# Swapping side chains on an antibody Fv against a KilAC domain

The target was a phage antirepressor KilAC domain-containing protein from Gammaproteobacteria, possibly just one domain of it. The binder was an antibody Fv. All structures here were modelled, and every binding outcome was predicted from those models rather than measured.

Target sequence: PKAPKAAFVDHYVDVGTSKSLRETAKILKMPEKAMIERLIEDRLLFRQSGKLLPFASEKVKPLFTVKTGTAECGHNYTQTRVTAEGMRFIAEQYATELML

Starting design: VH: QVQLPESGPRLVKPSETLSLTCSVSGESINSDDLLWTWIRQHPGKGLEWIGNIKSDGKTYYSPSLKTRLTISIDTSKNQFYLRLNSATAADTAVYYCARIVQRIDYFGDETDTIDVWGQGTTVTVSS VL: DIVMTQSPLSLPVTPGEPASISCRSSQSVVDDNDNTLLDWYLQKPGQSPQLLIYLVEKRESGVPDRFSGSGSGTYFTLKISRVEAEDVGVYYCMQMLRIPATFGQGTKVEIK

Co-folded model of the target and the binder:
Amino acid sequence: PKAPKAAFVDHYVDVGTSKSLRETAKILKMPEKAMIERLIEDRLLFRQSGKLLPFASEKVKPLFTVKTGTAECGHNYTQTRVTAEGMRFIAEQYATELML
Amino acid sequence: QVQLPESGPRLVKPSETLSLTCSVSGESINSDDLLWTWIRQHPGKGLEWIGNIKSDGKTYYSPSLKTRLTISIDTSKNQFYLRLNSATAADTAVYYCARIVQRIDYFGDETDTIDVWGQGTTVTVSS
Amino acid sequence: DIVMTQSPLSLPVTPGEPASISCRSSQSVVDDNDNTLLDWYLQKPGQSPQLLIYLVEKRESGVPDRFSGSGSGTYFTLKISRVEAEDVGVYYCMQMLRIPATFGQGTKVEIK
């Protein structure tokens, strides 16, 4: 339960209150690339096989959810989404630096 | 380098079964992040998607062909197959097998794309 | 079915001039993850199709930067800033959001 790299095996989905990273940047009026770079630099997200995944630490766990599934044509997807708490955290931590 | 030659009879009689094989070389067909697809192109016309298959055998079929269509896979032979029953002249086309690969951009946006195509084989349905 | 409608269907061009191809979808091609699943393929004479653009605007490796894609919702455009002789062929837009996956009718680009 302490392995930080295991976040990608987390199969639960919470789509009712969560927002994509792109939508989060739009809502917070932040440049998308800069926001993602800061999330990676501050060890909230990491890349594995191109996918952006959240670390499994107790600090990060409430900030993101991971949505997985298979599209109609068979496309497999994995998408990190931002919870309401994650949205507030990102706004508070990065607004002064990134918000336009 | 990945190659996807199609093979099978080029002339099929009406009401008989159209059967094609795609032989994959240069990589293993047994991969969780790939889809394998059949696409056809009717004479003088555009492209028509037929269906997809995963290495575990799950299939996704065009509804217009579904009742006549079987796509199957044999990972030990590194091949996947197309069977289309009750062939008619409307099934005359160039048939392509192809690889669908997952794309993920910097922002985590995901899609599957058809990145490697076979050279195509012409199947004529005629008496 | 999502119908993909291209315009024009035939596009004669002079080398060095720009070209523009439109693609309209009968329904949204945006998935539940906010990805717009719109791709462009080129079939050169005597060849199999090849991927040019995916996710509306992303160029496949090896595709020259004179090719660009744009669009949103149900309307998409492929532009070639300066057409070269090697760009002749039939261009197809494609969606794979809904079964059946569908292609546009094709736009034949040729040198006049």

Binder residues carry H: for the heavy chain or L: for the light chain, and target residues have no prefix. Numbering is sequential along each chain and follows no antibody scheme.

In the starting model, CDR-H3 reached across the target's helices and strands. H:Tyr106 and H:Phe107 lay against helical Lys33 and Ile36, H:Ile104 rested on Gly50 and Lys51, and H:Asp109 and H:Glu110 formed salt bridges with Arg22 and Lys51, respectively. Residues from all the heavy-chain CDRs and CDR-L3 surrounded the stretch from Glu72 to Asn76, while L:Asn33 in CDR-L1 met Lys67, Tyr77 and Gln79. Each round was built on the best design so far, called the template, and compared with it.

## Round 1: L:Asn35His

L:Asn35His left the modelled complex about as stable as before. The asparagine, in CDR-L1, had no steady contact with the target, and the larger histidine only grazed Gln79. The starting design remained the template.

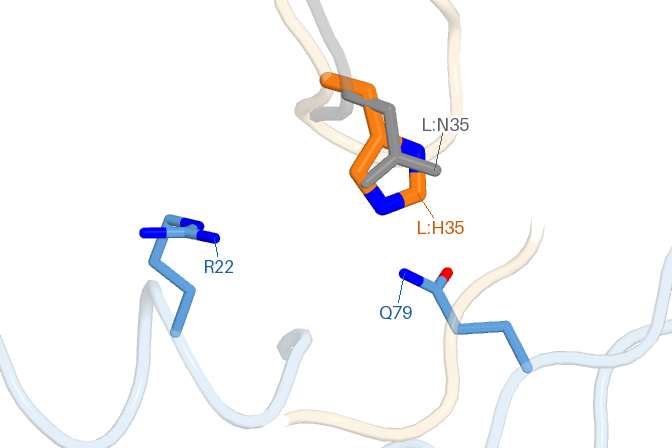
L:Asn35His near Arg22 and Gln79, with the old side chain gray, the new one orange and target residues blue. Throughout, dashed lines are the polar contacts of just the one model drawn; a bond that most other predictions lack is treated as absent in the text.

## Round 2: L:Asn35Thr

In a word, the prediction for L:Asn35Thr was better. Like histidine, threonine merely brushed Gln79, and elsewhere H:Phe107 lost touch with Lys33, so the contacts did not explain the gain. A small, beta-branched side chain may have suited the loop's shape. The swap entered the template.

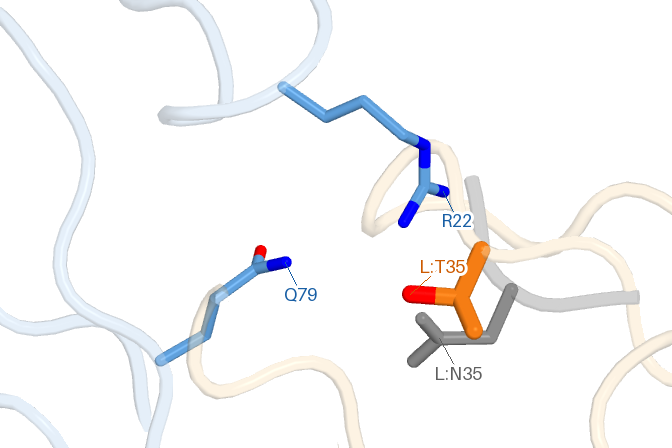
L:Asn35Thr with target residues Arg22 and Gln79.

## Round 3: H:Tyr60Phe + L:Leu97Phe

H:Tyr60Phe + L:Leu97Phe amounted to a neutral change for predicted binding. In CDR-H2, phenylalanine covered Cys73 and Gly74 just as tyrosine had, suggesting that the hydroxyl added little. L:Phe97 in CDR-L3 hardly reached Glu72, like the leucine before it. Neither swap was kept.

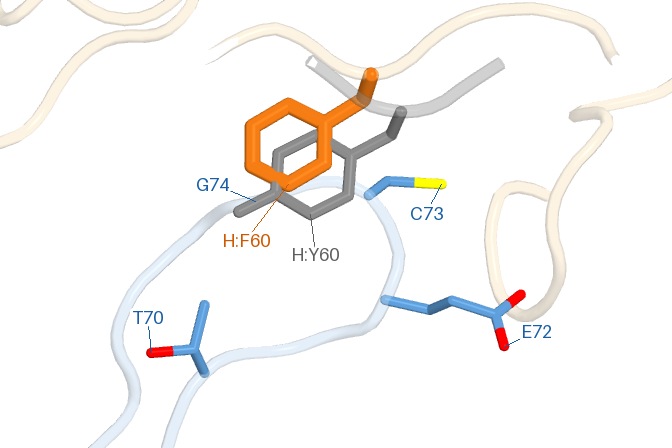
H:Tyr60Phe beside Thr70, Glu72, Cys73 and Gly74.

## Round 4: H:Phe107Lys + H:Asp112Asn

Following H:Phe107Lys + H:Asp112Asn, the Fv was predicted to bind more weakly. H:Phe107 had nestled against Arg22, Glu32 and Ile36. Lysine still reached Glu32 and Ile36 but put a positive charge close to Arg22, which also lost its salt bridge to H:Asp105. H:Asn112 still hydrogen-bonded to His75, though no longer to its backbone. Repulsion was a plausible cause, but either swap could have contributed, and both were dropped.

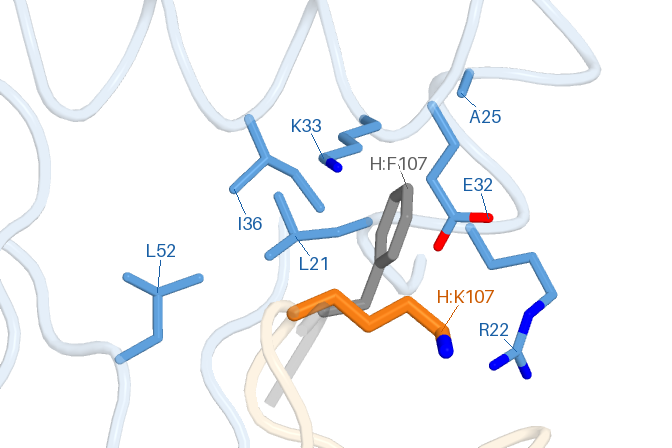
H:Phe107Lys among target residues including Leu21, Arg22, Glu32 and Ile36.

## Round 5: L:Asn33Gln + L:Ile99His

The computed outcome of L:Asn33Gln + L:Ile99His was a less stable complex. The longer glutamine stayed against Tyr77 and Gln79 but lost the hydrogen bond to Lys67. In CDR-L3, histidine gave up isoleucine's contact with Cys73 and its backbone hydrogen bond to Glu72, and H:Asn52 also let go of the Cys73 backbone. With losses at both sites, neither swap could be singled out. The template stood.

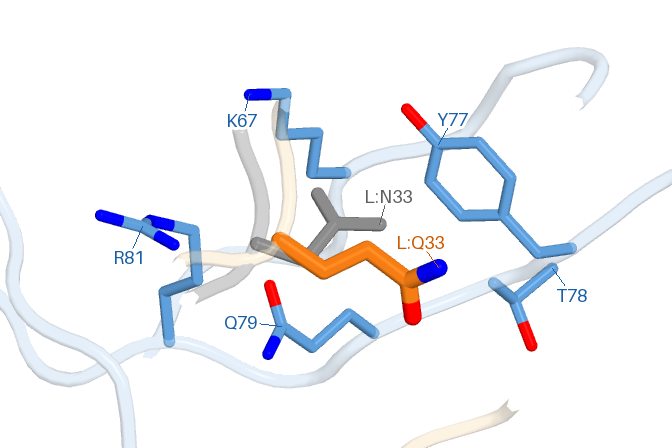
L:Asn33Gln beside Lys67, Tyr77, Thr78, Gln79 and Arg81.

## Round 6: H:Ile104Tyr

For H:Ile104Tyr, the one-word prediction was better. Isoleucine had covered Gly50 and Lys51, and tyrosine extended that coverage to Ser49. A glycine leaves the backbone exposed, so this loop probably offered a good surface for a flat ring. H:Glu110 also gained a hydrogen bond to His75, while H:Gln102 lost its bond to the Asn76 backbone and L:Asp34 its salt bridge to Arg81. The tyrosine was carried forward.

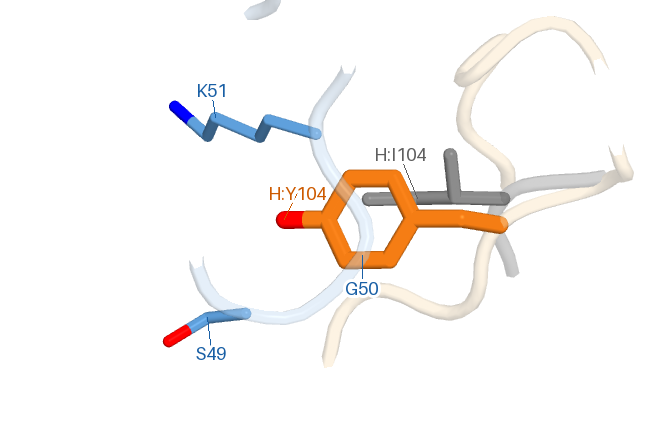
H:Ile104Tyr with Ser49, Gly50 and Lys51.

## Round 7: H:Tyr104Thr + H:Phe107Asp

H:Tyr104Thr + H:Phe107Asp was a downgrade to predicted binding. Threonine reached only Gly50, leaving Ser49 and Lys51 uncovered. Aspartate lost the phenylalanine's contacts with Leu21, Arg22 and Ile36 and sat against the similarly charged Glu32. Both swaps shrank the nonpolar contact surface, and the polar bonds that returned elsewhere apparently did not compensate. The pair was set aside.

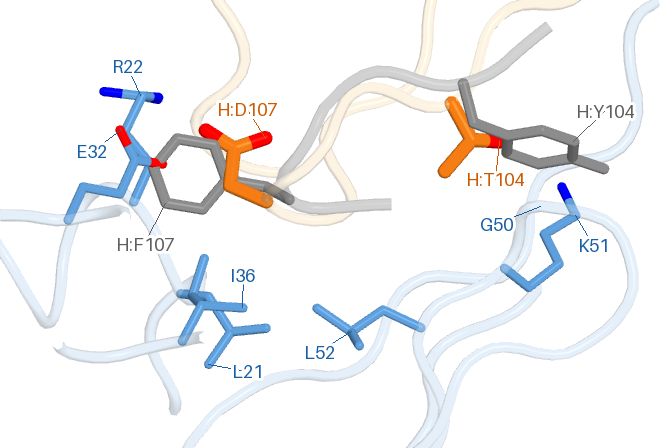
H:Tyr104Thr + H:Phe107Asp with target residues including Leu21, Arg22, Glu32, Ile36, Gly50 and Lys51.

## Round 8: H:Tyr106Phe

After H:Tyr106Phe, the Fv was expected to bind about as strongly as before. The ring still leaned on Lys33 and Ile36, and the backbone hydrogen bond to Arg47 survived. The hydroxyl therefore seemed dispensable. The template kept its tyrosine.

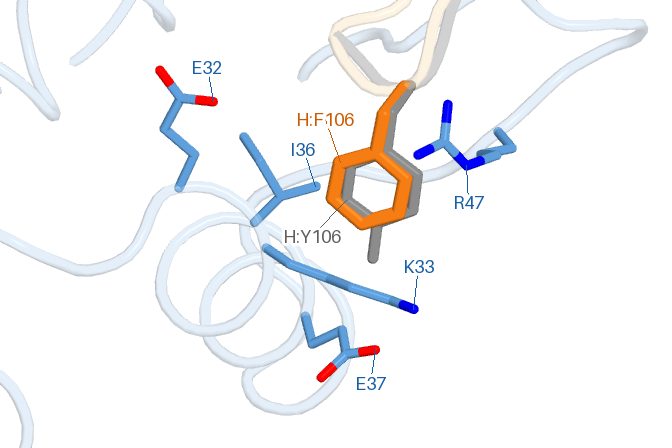
H:Tyr106Phe near Glu32, Lys33, Ile36, Glu37 and Arg47.

## Round 9: H:Glu110Ser + L:Asn33Glu

H:Glu110Ser + L:Asn33Glu left the predicted stability essentially unchanged. Serine lost glutamate's hydrogen bonds to His75 and Thr78 and only skimmed Tyr77. Meanwhile, L:Glu33 formed salt bridges with Lys67 and Arg81 and hydrogen-bonded to Gln79, though it left Tyr77. A gain at one site may have offset a loss at the other, or both may have mattered little. Neither swap was adopted.

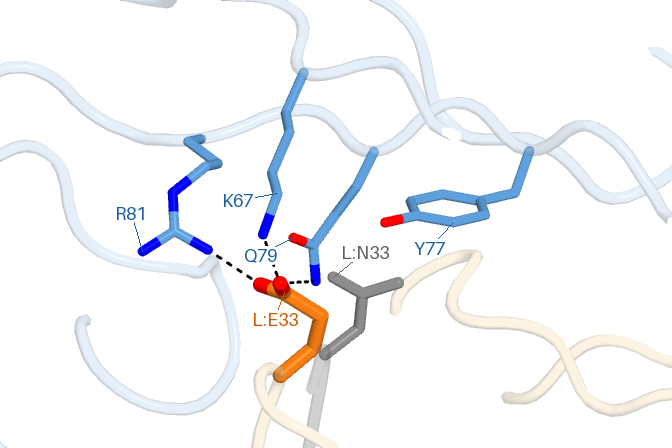
L:Asn33Glu with Lys67, Tyr77, Gln79 and Arg81.

## Round 10: H:Glu110Lys + H:Asp112Glu

Summed up in a word, H:Glu110Lys + H:Asp112Glu was predicted to be worse. Lysine stayed against Tyr77 but lost the hydrogen bonds to His75 and Thr78, whereas H:Glu112 reproduced aspartate's contacts with Cys73 and His75. The charge reversal was the likelier cause, given the nearby Lys51, although it was never tested alone. The template did not change.

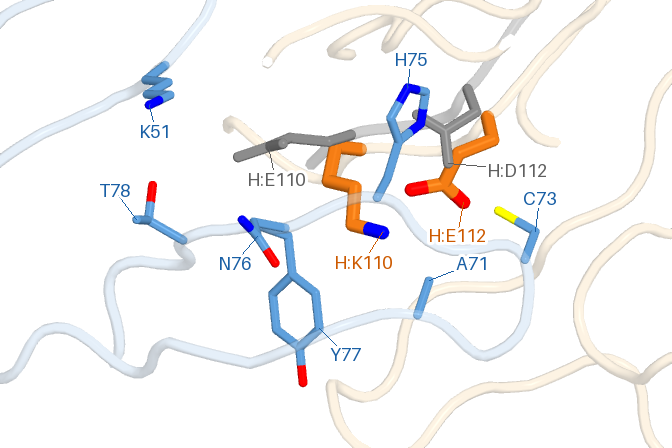
H:Glu110Lys + H:Asp112Glu with target residues including Lys51, Cys73, His75, Tyr77 and Thr78.

## Round 11: H:Tyr106Leu + L:Asp34Glu

H:Tyr106Leu + L:Asp34Glu counted as an upgrade to modelled binding. Leucine retained the contacts with Lys33 and Ile36 and the backbone bond to Arg47, and it also reached Glu32. An aliphatic side chain may have fitted this helix face more closely than a ring. In CDR-L1, glutamate lost aspartate's backbone hydrogen bond to Arg22 and came near the negative Glu23, while H:Asp109 lost its salt bridge to Arg22. This round alone could not divide the credit, and both swaps joined the template.

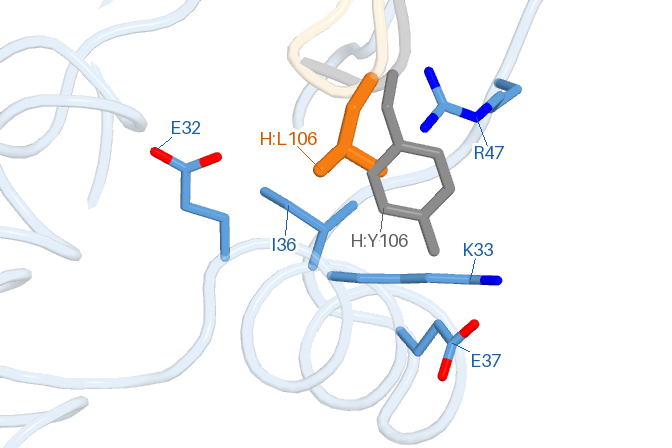
H:Tyr106Leu near Glu32, Lys33, Ile36, Glu37 and Arg47.

## Round 12: H:Phe107Asp

Following H:Phe107Asp on its own, predicted binding was far weaker. Aspartate formed a salt bridge with Arg22 and still touched Ile36, but it lost Leu21 and placed a negative charge beside Glu32. Even a restored bridge from H:Asp109 to Arg22 did not rescue the design. Together with rounds 4 and 7, this suggested that the site favored a large nonpolar group over either charge. H:Phe107 stayed.

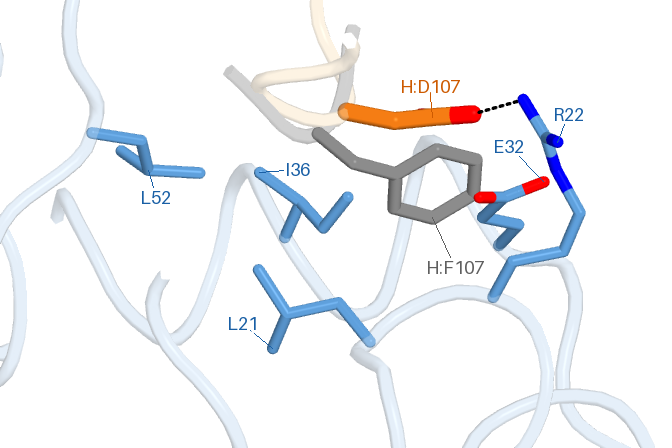
H:Phe107Asp among Leu21, Arg22, Glu32, Ile36 and Leu52.

## Round 13: H:Leu106Val

The outcome of H:Leu106Val was a modelled complex of about the same stability. The shorter valine no longer reached Glu32 or Lys33, but it held on to Ile36 and the backbone bond to Arg47. Those may have been the essential contacts, although a new salt bridge from H:Glu110 to Lys51 could have masked a loss. Leucine remained in the template.

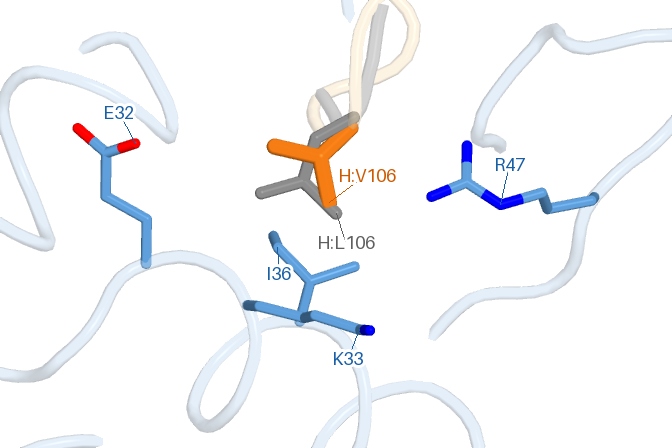
H:Leu106Val with Glu32, Lys33, Ile36 and Arg47.

## Round 14: L:Glu34Asp

The word for L:Glu34Asp, as predicted, was neutral. The restored aspartate made only glancing contact with Arg22 and Glu23, relieving the close approach of like charges without clear benefit. Because this undid half of round 11 at no evident cost, it pointed to H:Tyr106Leu as the source of that gain. The template retained L:Glu34.

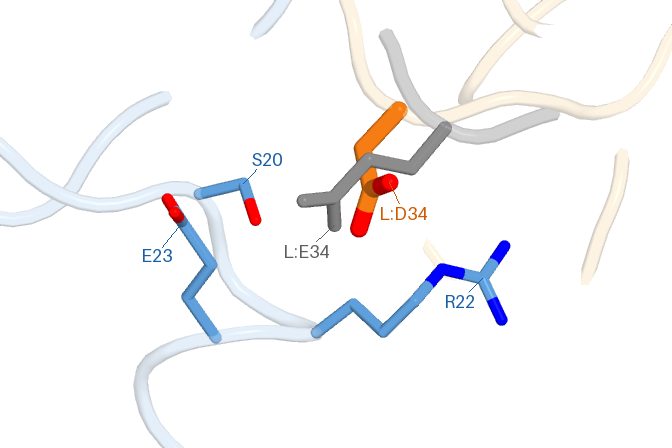
L:Glu34Asp near Ser20, Arg22 and Glu23.

## Round 15: H:Asp109Ile

H:Asp109Ile came out as a downgrade to computed binding. Isoleucine still lay against Gln79, but its hydrocarbon side chain could not replace aspartate's hydrogen bond there. H:Glu110 gained a salt bridge to Lys51, yet that apparently did not cover the loss. This spot seemed to prefer a polar partner, and the aspartate was kept.

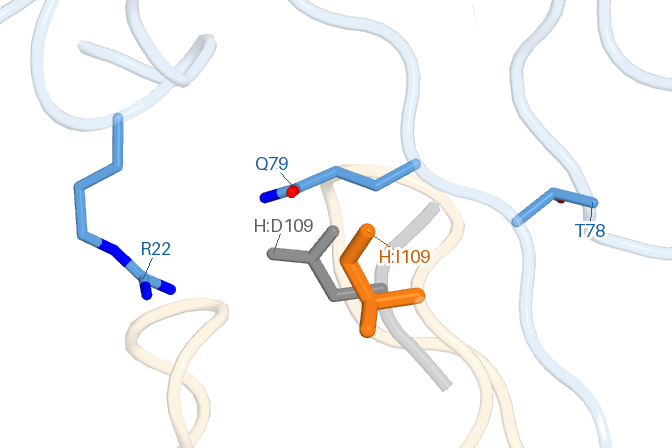
H:Asp109Ile with Arg22, Thr78 and Gln79.

## Round 16: H:Leu106Glu

With H:Leu106Glu, the Fv was predicted to bind more weakly. The backbone bond to Arg47 persisted, but the side chain no longer nestled against the helix and brought its negative charge near Glu32. Tyrosine, phenylalanine, leucine and valine had all touched Ile36, so losing that contact, along with the repulsion, probably explained the drop. The swap was discarded.

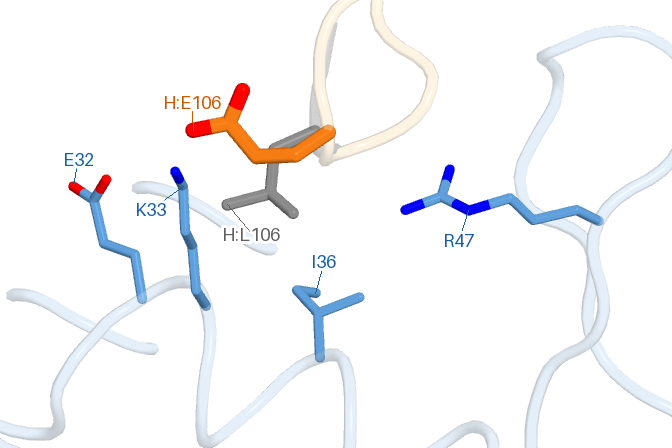
H:Leu106Glu near Glu32, Lys33, Ile36 and Arg47.

## The final design

The best design was the template from round 11, carrying H:Ile104Tyr + H:Tyr106Leu + L:Asp34Glu + L:Asn35Thr. It was predicted to bind far better than the starting design, and its interface was modelled with confidence.

Final design: VH: QVQLPESGPRLVKPSETLSLTCSVSGESINSDDLLWTWIRQHPGKGLEWIGNIKSDGKTYYSPSLKTRLTISIDTSKNQFYLRLNSATAADTAVYYCARIVQRYDLFGDETDTIDVWGQGTTVTVSS VL: DIVMTQSPLSLPVTPGEPASISCRSSQSVVDDNETTLLDWYLQKPGQSPQLLIYLVEKRESGVPDRFSGSGSGTYFTLKISRVEAEDVGVYYCMQMLRIPATFGQGTKVEIK

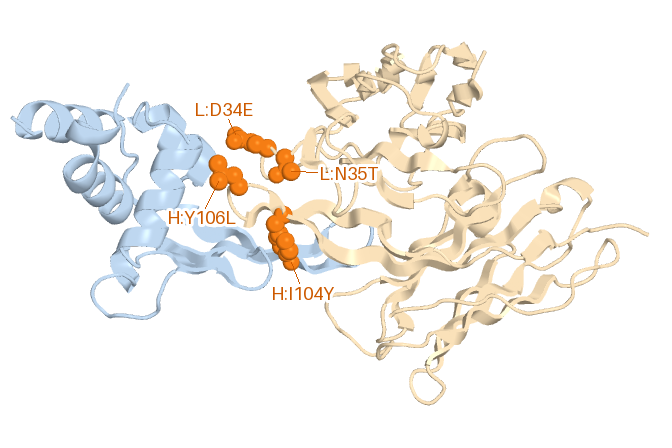
The final complex, with the target pale blue, the binder pale orange and the side chains that differ from the start shown as orange spheres.

## What this target wants from a binder

The predictions favored nonpolar side chains from CDR-H3 against the target's helices. H:Phe107 suited the patch formed by Leu21, Arg22, Glu32 and Ile36. At H:106, leucine or valine against Ile36 was preferred to an aromatic ring, while the backbone bonded to Arg47. At H:104, tyrosine's broad ring was favored across Ser49 to Lys51.

Along the strands, the models leaned toward polar partners: H:Asp109 for Gln79 and, less certainly, H:Glu110 for Thr78, H:Asp112 for His75 and L:Asn33 for Lys67. Around Glu72 to Gly74, the best design retained an aromatic ring at H:60, nonpolar contacts from H:Leu35, L:Met96 and L:Ile99, and a salt bridge from L:Arg98, though none was tested alone. L:Thr35 was favored for reasons the contacts did not reveal, and either acidic residue served at L:34.

The predictions argued against acidic side chains at H:106 or H:107, beside Glu32, and against isoleucine at H:109. Lysine at H:107 or H:110 was also suspect, though each was seen only in a paired swap. Above all, they disfavored giving up the ring at H:107, even in exchange for a salt bridge.